The target was a DUF1330 domain-containing protein from Pseudomonadota.

Target sequence: MTKFTGERGDRSIDPTADQVRNLRDNGPEGPVVMLNLLKFRDLAQYPPEAGEPPCSGAAAYARYQTAFSEALKPLTQAEILYDGPVNNIVIGMAGSIETDWDKVLLVRYPSRGHFLGMMADAEYRKSLVHRYAGLERTVLLQCAG

Starting binder: MISEEIKEKIIKIIIDQIELLDEILEEIENGKENKPLYSAIWYKKLDLAFMLEDLGQKDYRVF

Backbone model:
């Protein structure tokens, strides 16, 4: 479990407190769509005590998605609207970190409170080891649903 | 009226409390799970993280 520390290697995949406050207080009323842009590590980076055999970052992230959908479906009521690879850049600077993504994932939640409640759930916390192992970079955008 | 020395002491107290809450959250996760207690403590940690942001600690990450 990641603690409040000064070590920030690839911690850009976690929100700041201000970003969470904005999600809670300044997001749209009603359903929300969470847009994920995902860049996977080539090889997953599990801590040694996890006991996981070597795998790709994408495979590790898929375990996170499976654990999430199996354990948290009643709590989140989340609906996957889109889950697919990024094939091409049509507009944007090629080779830029801003355009270099592996997957787009769109998930609808009934409310911003459902998303926040997921973050506060112990079962969700257990799944995060897979997310940290698999994910190199991400952008998560809160949209109206 | 609030000196930088006092502000730094308040920040340290808040960080120490967040670290304690993280230890408790980890113990709950590793032992007999109690989801309502876990969530209550997690939300308390979030409130403390908001206080750090208000005191100028802009890079503190929560997840």
């Amino acid at each position: 479990m990641t603690k409040f520390t000064g070590e920030r290697g690839d911690r850009s995949i976690d929100p700041t407190a201000d970003q969470v406050r904005n999600l809670r207080d300044n997001g749209p009323e009603g359903p929300v769509v969470m847009l994920n842009l995902l860049k996977f590590r080539d090889l997953a980076q599990y801590p040694p005590e996890a006991g996981e055999p070597p795998c790709s970052g994408a495979a590790a992230y898929a375990r996170y998605q499976t654990a999430f959908s199996e354990a948290l479906k009643p709590l989140t009521q989340a609906e996957i609207l889109y889950d697919g690879p990024v094939n091409n850049i049509v507009i944007g600077m090629a080779g830029s970190i801003e355009t270099d993504w592996d997957k787009v994932l769109l998930v609808r939640y009934p409310s911003r409170g459902h998303f926040l409640g997921m973050m506060a759930d112990a079962e969700y916390r257990k799944s995060l080891v897979h997310r940290y192992a698999g994910l190199e970079r991400t952008v998560l955008l809160q949209c109206a649903g | 009226m609030i000196s930088e020395e006092i502000k730094e002491k308040i920040i340290k107290i808040i960080i120490d409390q967040i670290e304690l809450l993280d230890e408790i959250l980890e113990e709950i996760e590793n032992g007999k799970e109690n989801k309502p207690l876990y969530s209550a403590i997690w939300y308390k940690k979030l409130d403390l993280a908001f206080m750090l942001e208000d005191l100028g600690q802009k890079d503190y990450r929560v997840f």

All structures and binding effects described here were predicted computationally; none was measured.

## Candidate 1: S39L

S39L was a predicted setback relative to the starting binder. Binder Ser39, in helix 2, had hydrogen-bonded to the backbone of target Ala120, whereas the leucine variant could not be placed reliably on the target. Leucine lacks the hydroxyl and may have been too bulky for so close an approach.

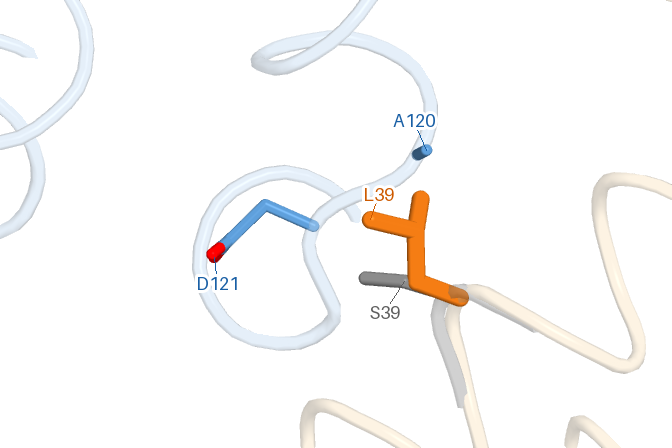
S39L overlaid on the earlier pose near target Ala120 and Asp121, with the old side chain gray, the new one orange and target residues blue. Each close-up shows one of several predicted models, with close polar atoms joined by dashes; the text goes by what most predictions agree on, which may be fewer bonds.

## Candidate 2: A49E

Introduced into helix 2, A49E was computed to impair binding. Binder Ala49 had only grazed target Ala17, and glutamate left the binding mode uncertain. There may have been little room here for a longer, charged side chain.

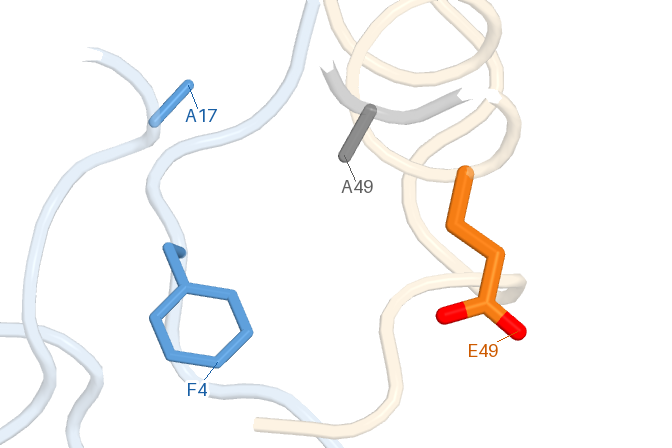
A49E with target Phe4 and Ala17.

## Candidate 3: K58E

K58E was predicted to bind more loosely than the current lead. Lys58, in the binder's C-terminal loop, had made marginal contact with target Thr16, and the variant gave no dependable pose. So faint a contact explained little, although the reversed charge may have been repelled by target Asp18.

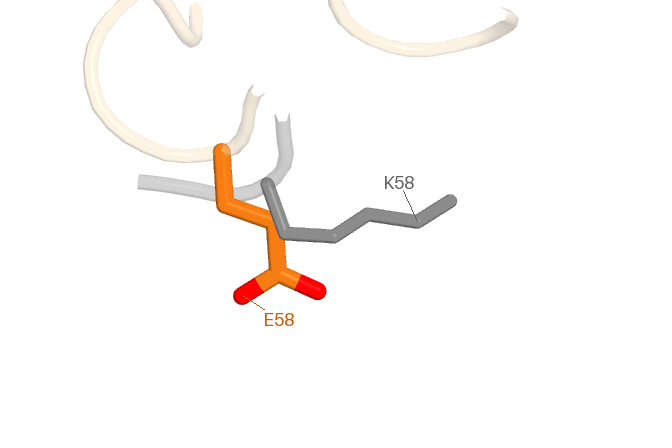
K58E overlaid on the earlier pose, with no target residue close enough to be drawn.

## Candidate 4: N30D

Predicted binding strength for N30D was higher than for the current lead, and the change was kept. Asn30, between the binder's helices, had no stable target contact, while aspartate just reached target Lys126. Binder Glu33 no longer lay near the like-charged target Glu123, but binder Glu29 lost its packing on target Lys126, and binder Tyr38 its hydrogen bond to target Arg125. Better charge complementarity was a plausible cause, though the contacts were inconclusive.

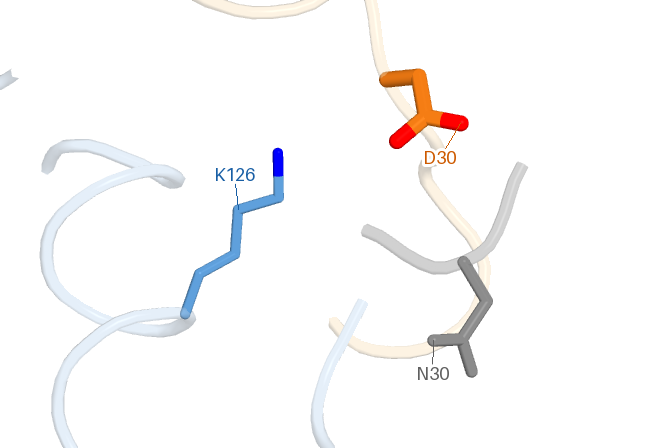
N30D beside target Lys126, with the old binder overlaid on the new pose.

## Candidate 5: F63M

When F63M was introduced, the modelled complex was about as tight as before, and the lead stood. The binder's terminal Phe63 had rested against target Pro15, Met119, Tyr124 and Leu128, with a backbone hydrogen bond to Arg8. Methionine gave up Met119 and Arg8 but reached Asp14 and kept the rest, suggesting that the ring was dispensable.

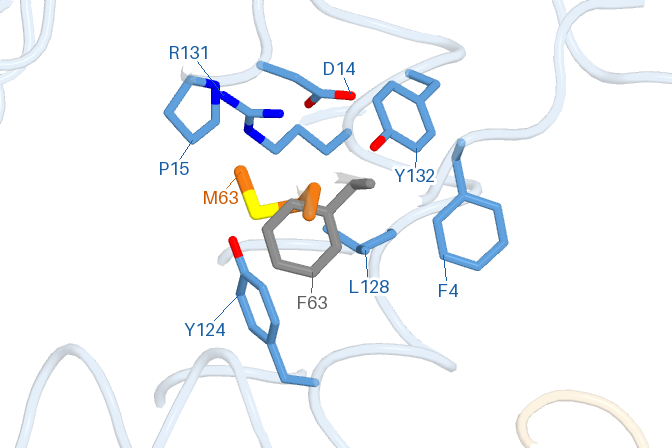
F63M with target Asp14, Pro15, Tyr124, Leu128 and neighboring residues.

## Candidate 6: F50Y

Compared with the current lead, the binder carrying F50Y showed a large loss of predicted affinity. Phe50, in helix 2, had lain against target Ala17, Arg21 and Arg24, with its backbone hydrogen-bonded to Arg21. Tyrosine yielded no reliable complex, perhaps because the site could not accommodate a polar hydroxyl.

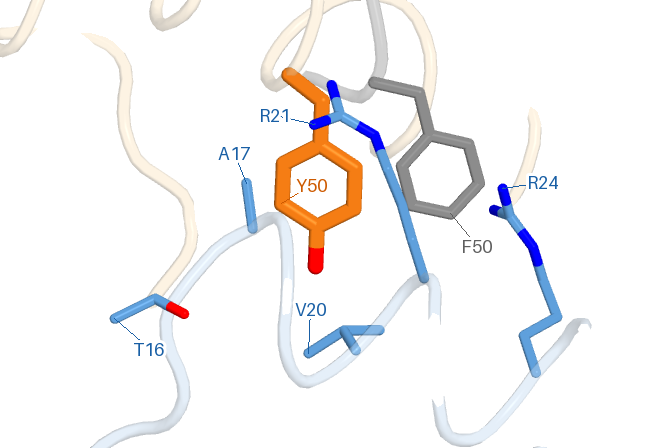
F50Y with target Thr16, Ala17, Val20, Arg21 and Arg24.

## Candidate 7: E53S

E53S was a large predicted improvement and was carried forward. Glu53, in helix 2, had packed against target Ala17 and Asp18, bringing two negative charges together. Serine hydrogen-bonded to Asp18 instead. Exchanging repulsion for a hydrogen bond probably outweighed the loss of the backbone bond from binder Phe50 to target Arg21.

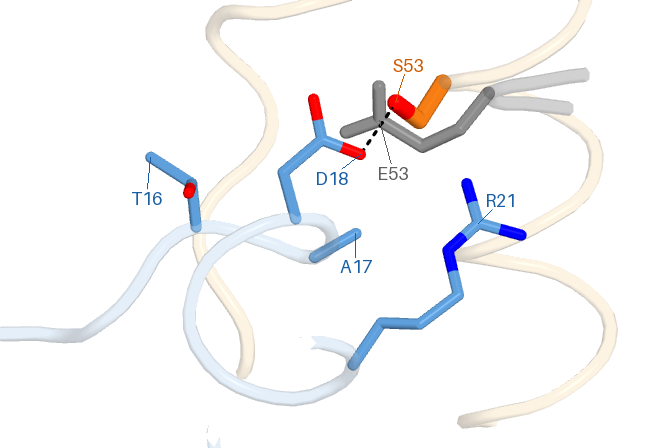
E53S with target Thr16, Ala17, Asp18 and Arg21.

## Candidate 8: F50L

In this binder, now carrying N30D+E53S, F50L was neutral for predicted binding and was not kept. Leucine retained phenylalanine's packing against target Ala17 and Arg21 but not Arg24. Together with the tyrosine result, this suggested that nonpolar character mattered more here than an aromatic ring.

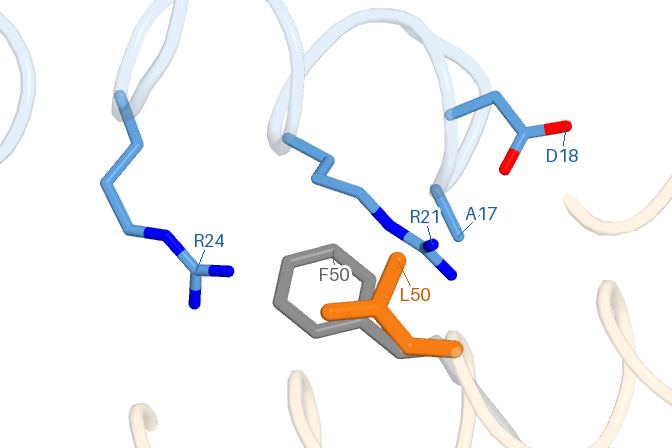
F50L with target Ala17, Asp18, Arg21 and Arg24.

## Candidate 9: K58R

K58R was predicted to be essentially indistinguishable from the current lead, which was retained. Binder Lys58 by now formed a salt bridge with target Asp18. Arginine preserved it, while also approaching the like-charged target Arg21. Given the setback with glutamate, the position appeared to prefer a positive charge of either kind.

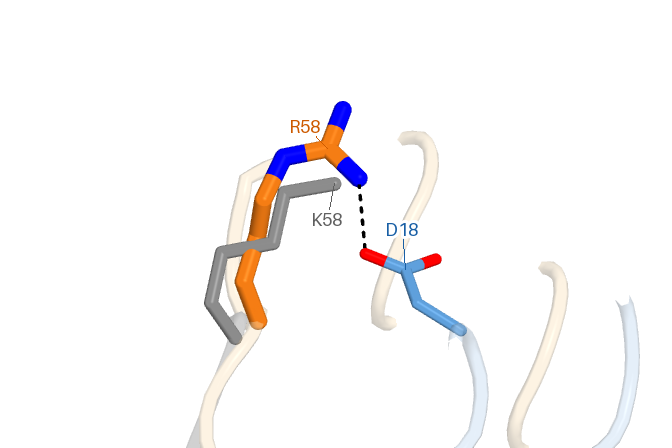
K58R beside target Asp18.

## Candidate 10: L25R

Computed binding strength for L25R was lower than for the current lead. Leu25, in helix 1, had lightly brushed target Arg125, and arginine put a second positive charge beside it. Despite some new contacts elsewhere, binder Trp42 and Tyr43 lost their packing on target Leu116, and binder Val62 on target Val20. Repulsion may have shifted the binder away from these hydrophobic residues.

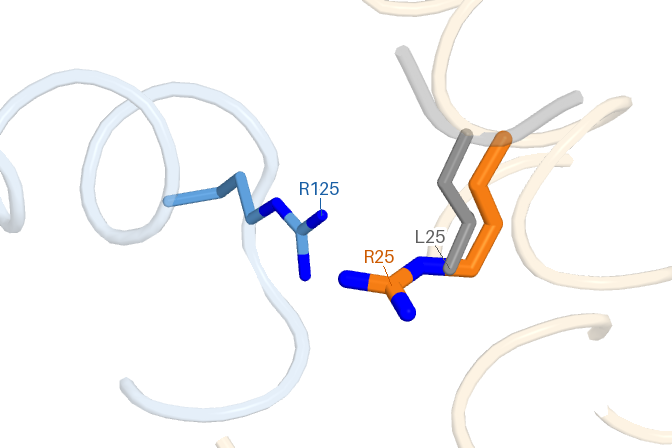
L25R beside target Arg125.

## Candidate 11: Y43F

With Y43F, the complex was predicted to be about equally tight, so tyrosine stayed. Tyr43, in helix 2, had contacted target Leu116 and Ala120, whereas phenylalanine contacted only Ala120. The hydroxyl apparently contributed little.

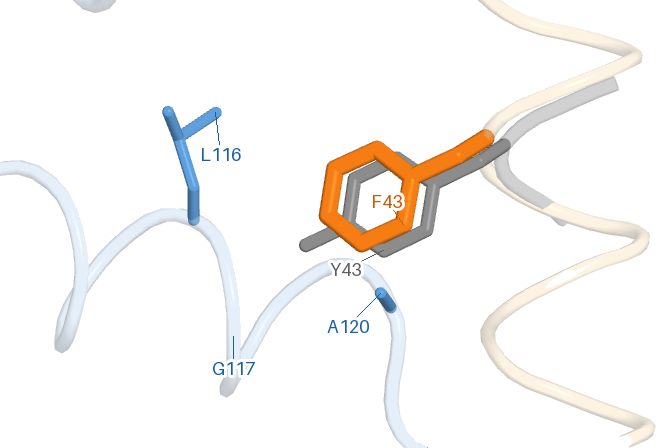
Y43F with target Leu116, Gly117 and Ala120.

## Candidate 12: D47P

Relative to the current lead, the D47P binder lost predicted affinity. Binder Asp47 had been at the edge of contact with target Arg24, and proline had no persistent partner. Proline lacks a backbone amide hydrogen and may have distorted helix 2, which carried much of the interface.

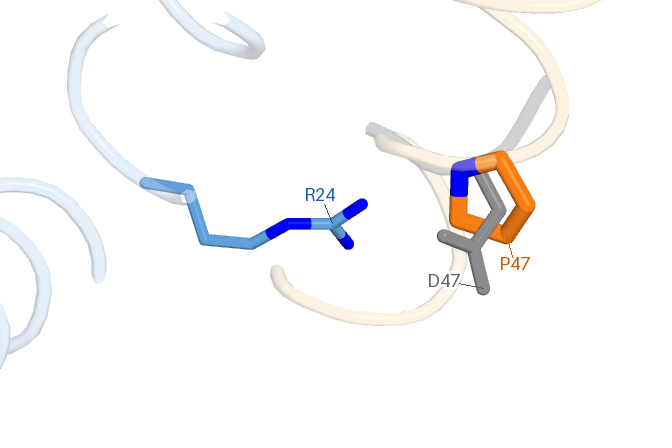
D47P beside target Arg24.

## Candidate 13: F63D

F63D was a neutral change in the predictions and was not adopted. Binder Asp63 abandoned phenylalanine's packing on target Pro15, Met119, Tyr124 and Leu128, forming salt bridges with Arg8 and Arg125 and a backbone hydrogen bond to Arg125. Since methionine had also been tolerated, the terminus seemed able to use either nonpolar or charged partners.

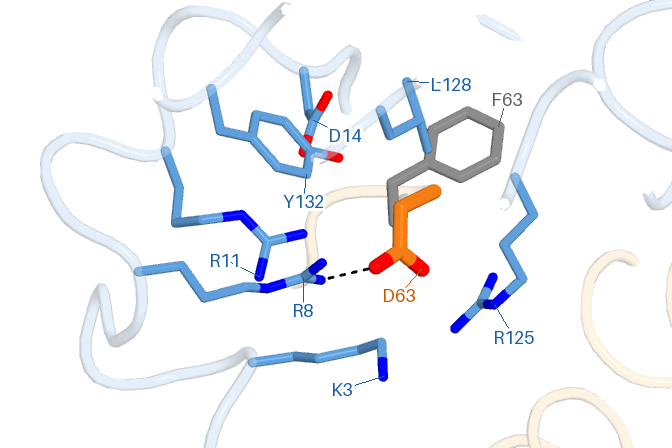
F63D with target Arg8, Arg125, Leu128 and neighboring residues.

## Candidate 14: I11V

Introduced into helix 1, I11V left computed binding about the same, and the lead was unchanged. Neither isoleucine nor the shorter valine made lasting contact with the target, consistent with a position outside the interface.

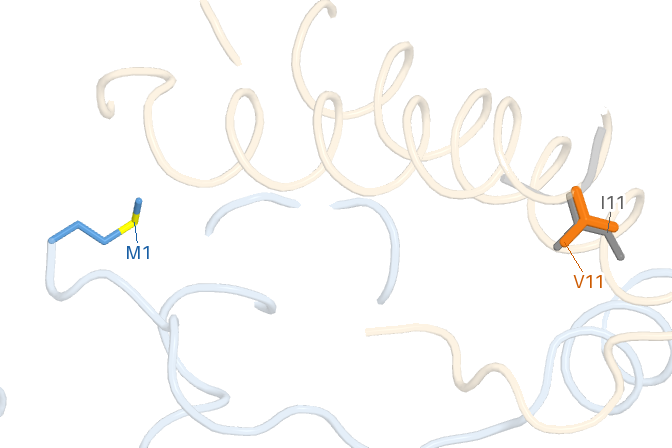
I11V with target Met1.

## Candidate 15: L52V

L52V was expected to bind much like the current lead and was not retained. Neither side chain at this helix 2 position engaged the target steadily. Shifts elsewhere may have offset one another: binder Asp47 formed a salt bridge with target Arg24 and binder Trp42 hydrogen-bonded to the target Met119 backbone, but binder Asp54 approached the like-charged target Asp18.

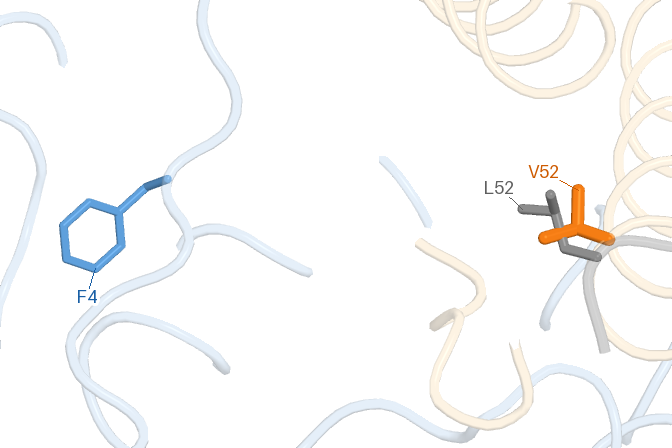
L52V with target Phe4.

## Candidate 16: F50D

Predicted binding strength for F50D fell far below that of the current lead. Binder Asp50 formed salt bridges with target Arg21 and Arg24 and a backbone hydrogen bond to Arg21, but lost phenylalanine's packing on Ala17 and Arg24. Binder Phe63 also lost contact with target Arg8 and Leu128. Charge pairing apparently could not replace nonpolar cover at position 50, in line with the leucine and tyrosine results.

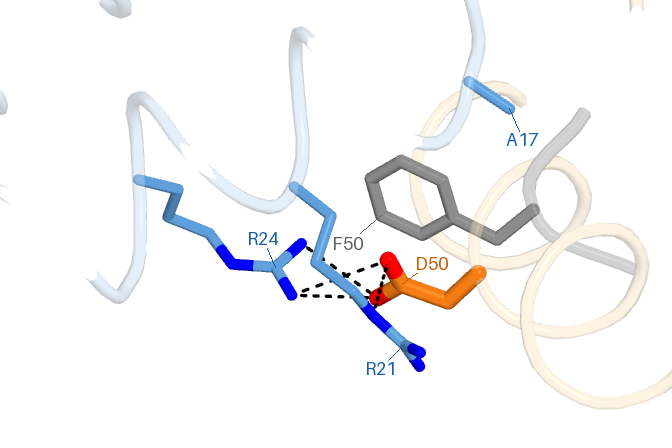
F50D with target Ala17, Arg21 and Arg24.

## Candidate 17: D22H

When D22H was introduced, the modelled complex was neither clearly tighter nor weaker, so aspartate remained. Asp22, in helix 1, had no steady partner in the current lead. Histidine lay against target Phe4 and Arg8, and binder Ile18 also reached Phe4. These added contacts with the target's N-terminal loop brought no evident benefit.

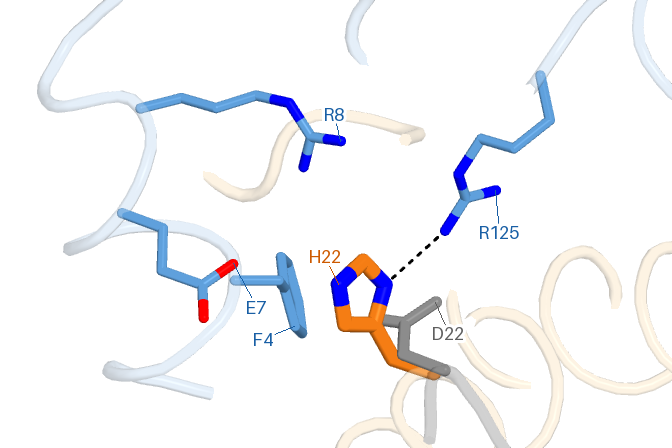
D22H with target Phe4, Glu7, Arg8 and Arg125.

## Candidate 18: E29I

Compared with the current lead, the binder carrying E29I gained predicted affinity, and the change was kept. Glu29, in helix 1, had made no consistent target contact. Isoleucine packed against target Ala122, Arg125 and Lys126, and binder Ser39 gained packing on target Ala120. The branched side chain probably covered the alanine and the aliphatic stems of the two basic residues.

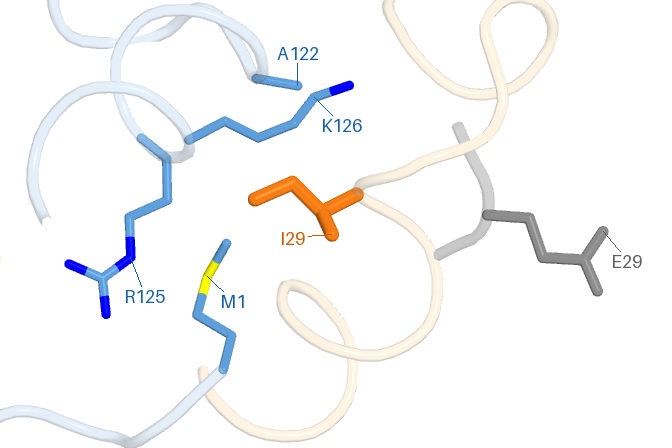
E29I with target Met1, Ala122, Arg125 and Lys126, the old binder overlaid on the new pose.

## Final design and target preferences

The best design combined E29I+N30D+E53S. It had a confidently modelled interface and was predicted to bind far better than the starting binder.

Final binder: MISEEIKEKIIKIIIDQIELLDEILEEIIDGKENKPLYSAIWYKKLDLAFMLSDLGQKDYRVF

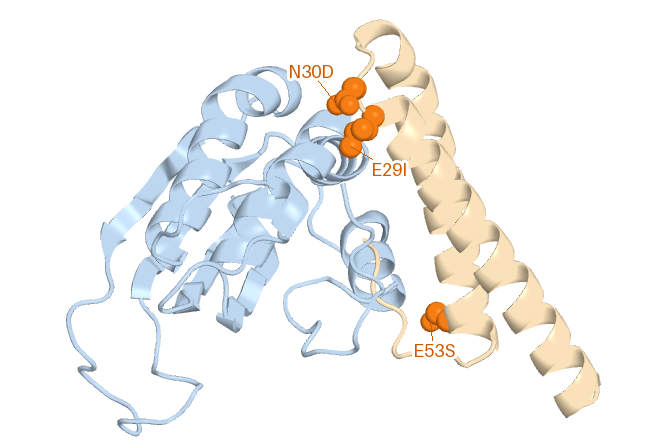
The final complex, with the target pale blue, the binder pale orange and side chains differing from the start as orange spheres.

The predictions favored nonpolar packing along two target helices. On one, binder Ile29, Tyr38, Trp42 and Tyr43 covered the stretch from target Leu116 to Lys126, with the small Ser39 hydrogen-bonded to the target Ala120 backbone; phenylalanine also served at position 43. On the other, binder Leu46 met target Val20, and position 50 needed phenylalanine or leucine against target Ala17 and Arg21. Binder Arg61 and Val62 hydrogen-bonded to the backbone of target Asp14 and Pro15, while position 63 accepted phenylalanine, methionine or aspartate. Several of these residues, including Tyr38, Trp42 and Leu46, were never varied, so their roles rested on contacts alone.

Around this core, the predictions favored complementary polar groups. Target Asp18 was best met by serine at binder position 53 and lysine or arginine at 58. Binder Glu26, Asp30, Lys35 and Asp54 paired with target Arg125, Lys126, Asp121 and Arg21, respectively. The features to avoid, on this computed evidence, were acidic side chains at binder positions 49, 53 and 58, arginine at 25, a bulky replacement at 39, proline at 47 within the binding helix, and a polar or charged group at 50, even one able to form salt bridges.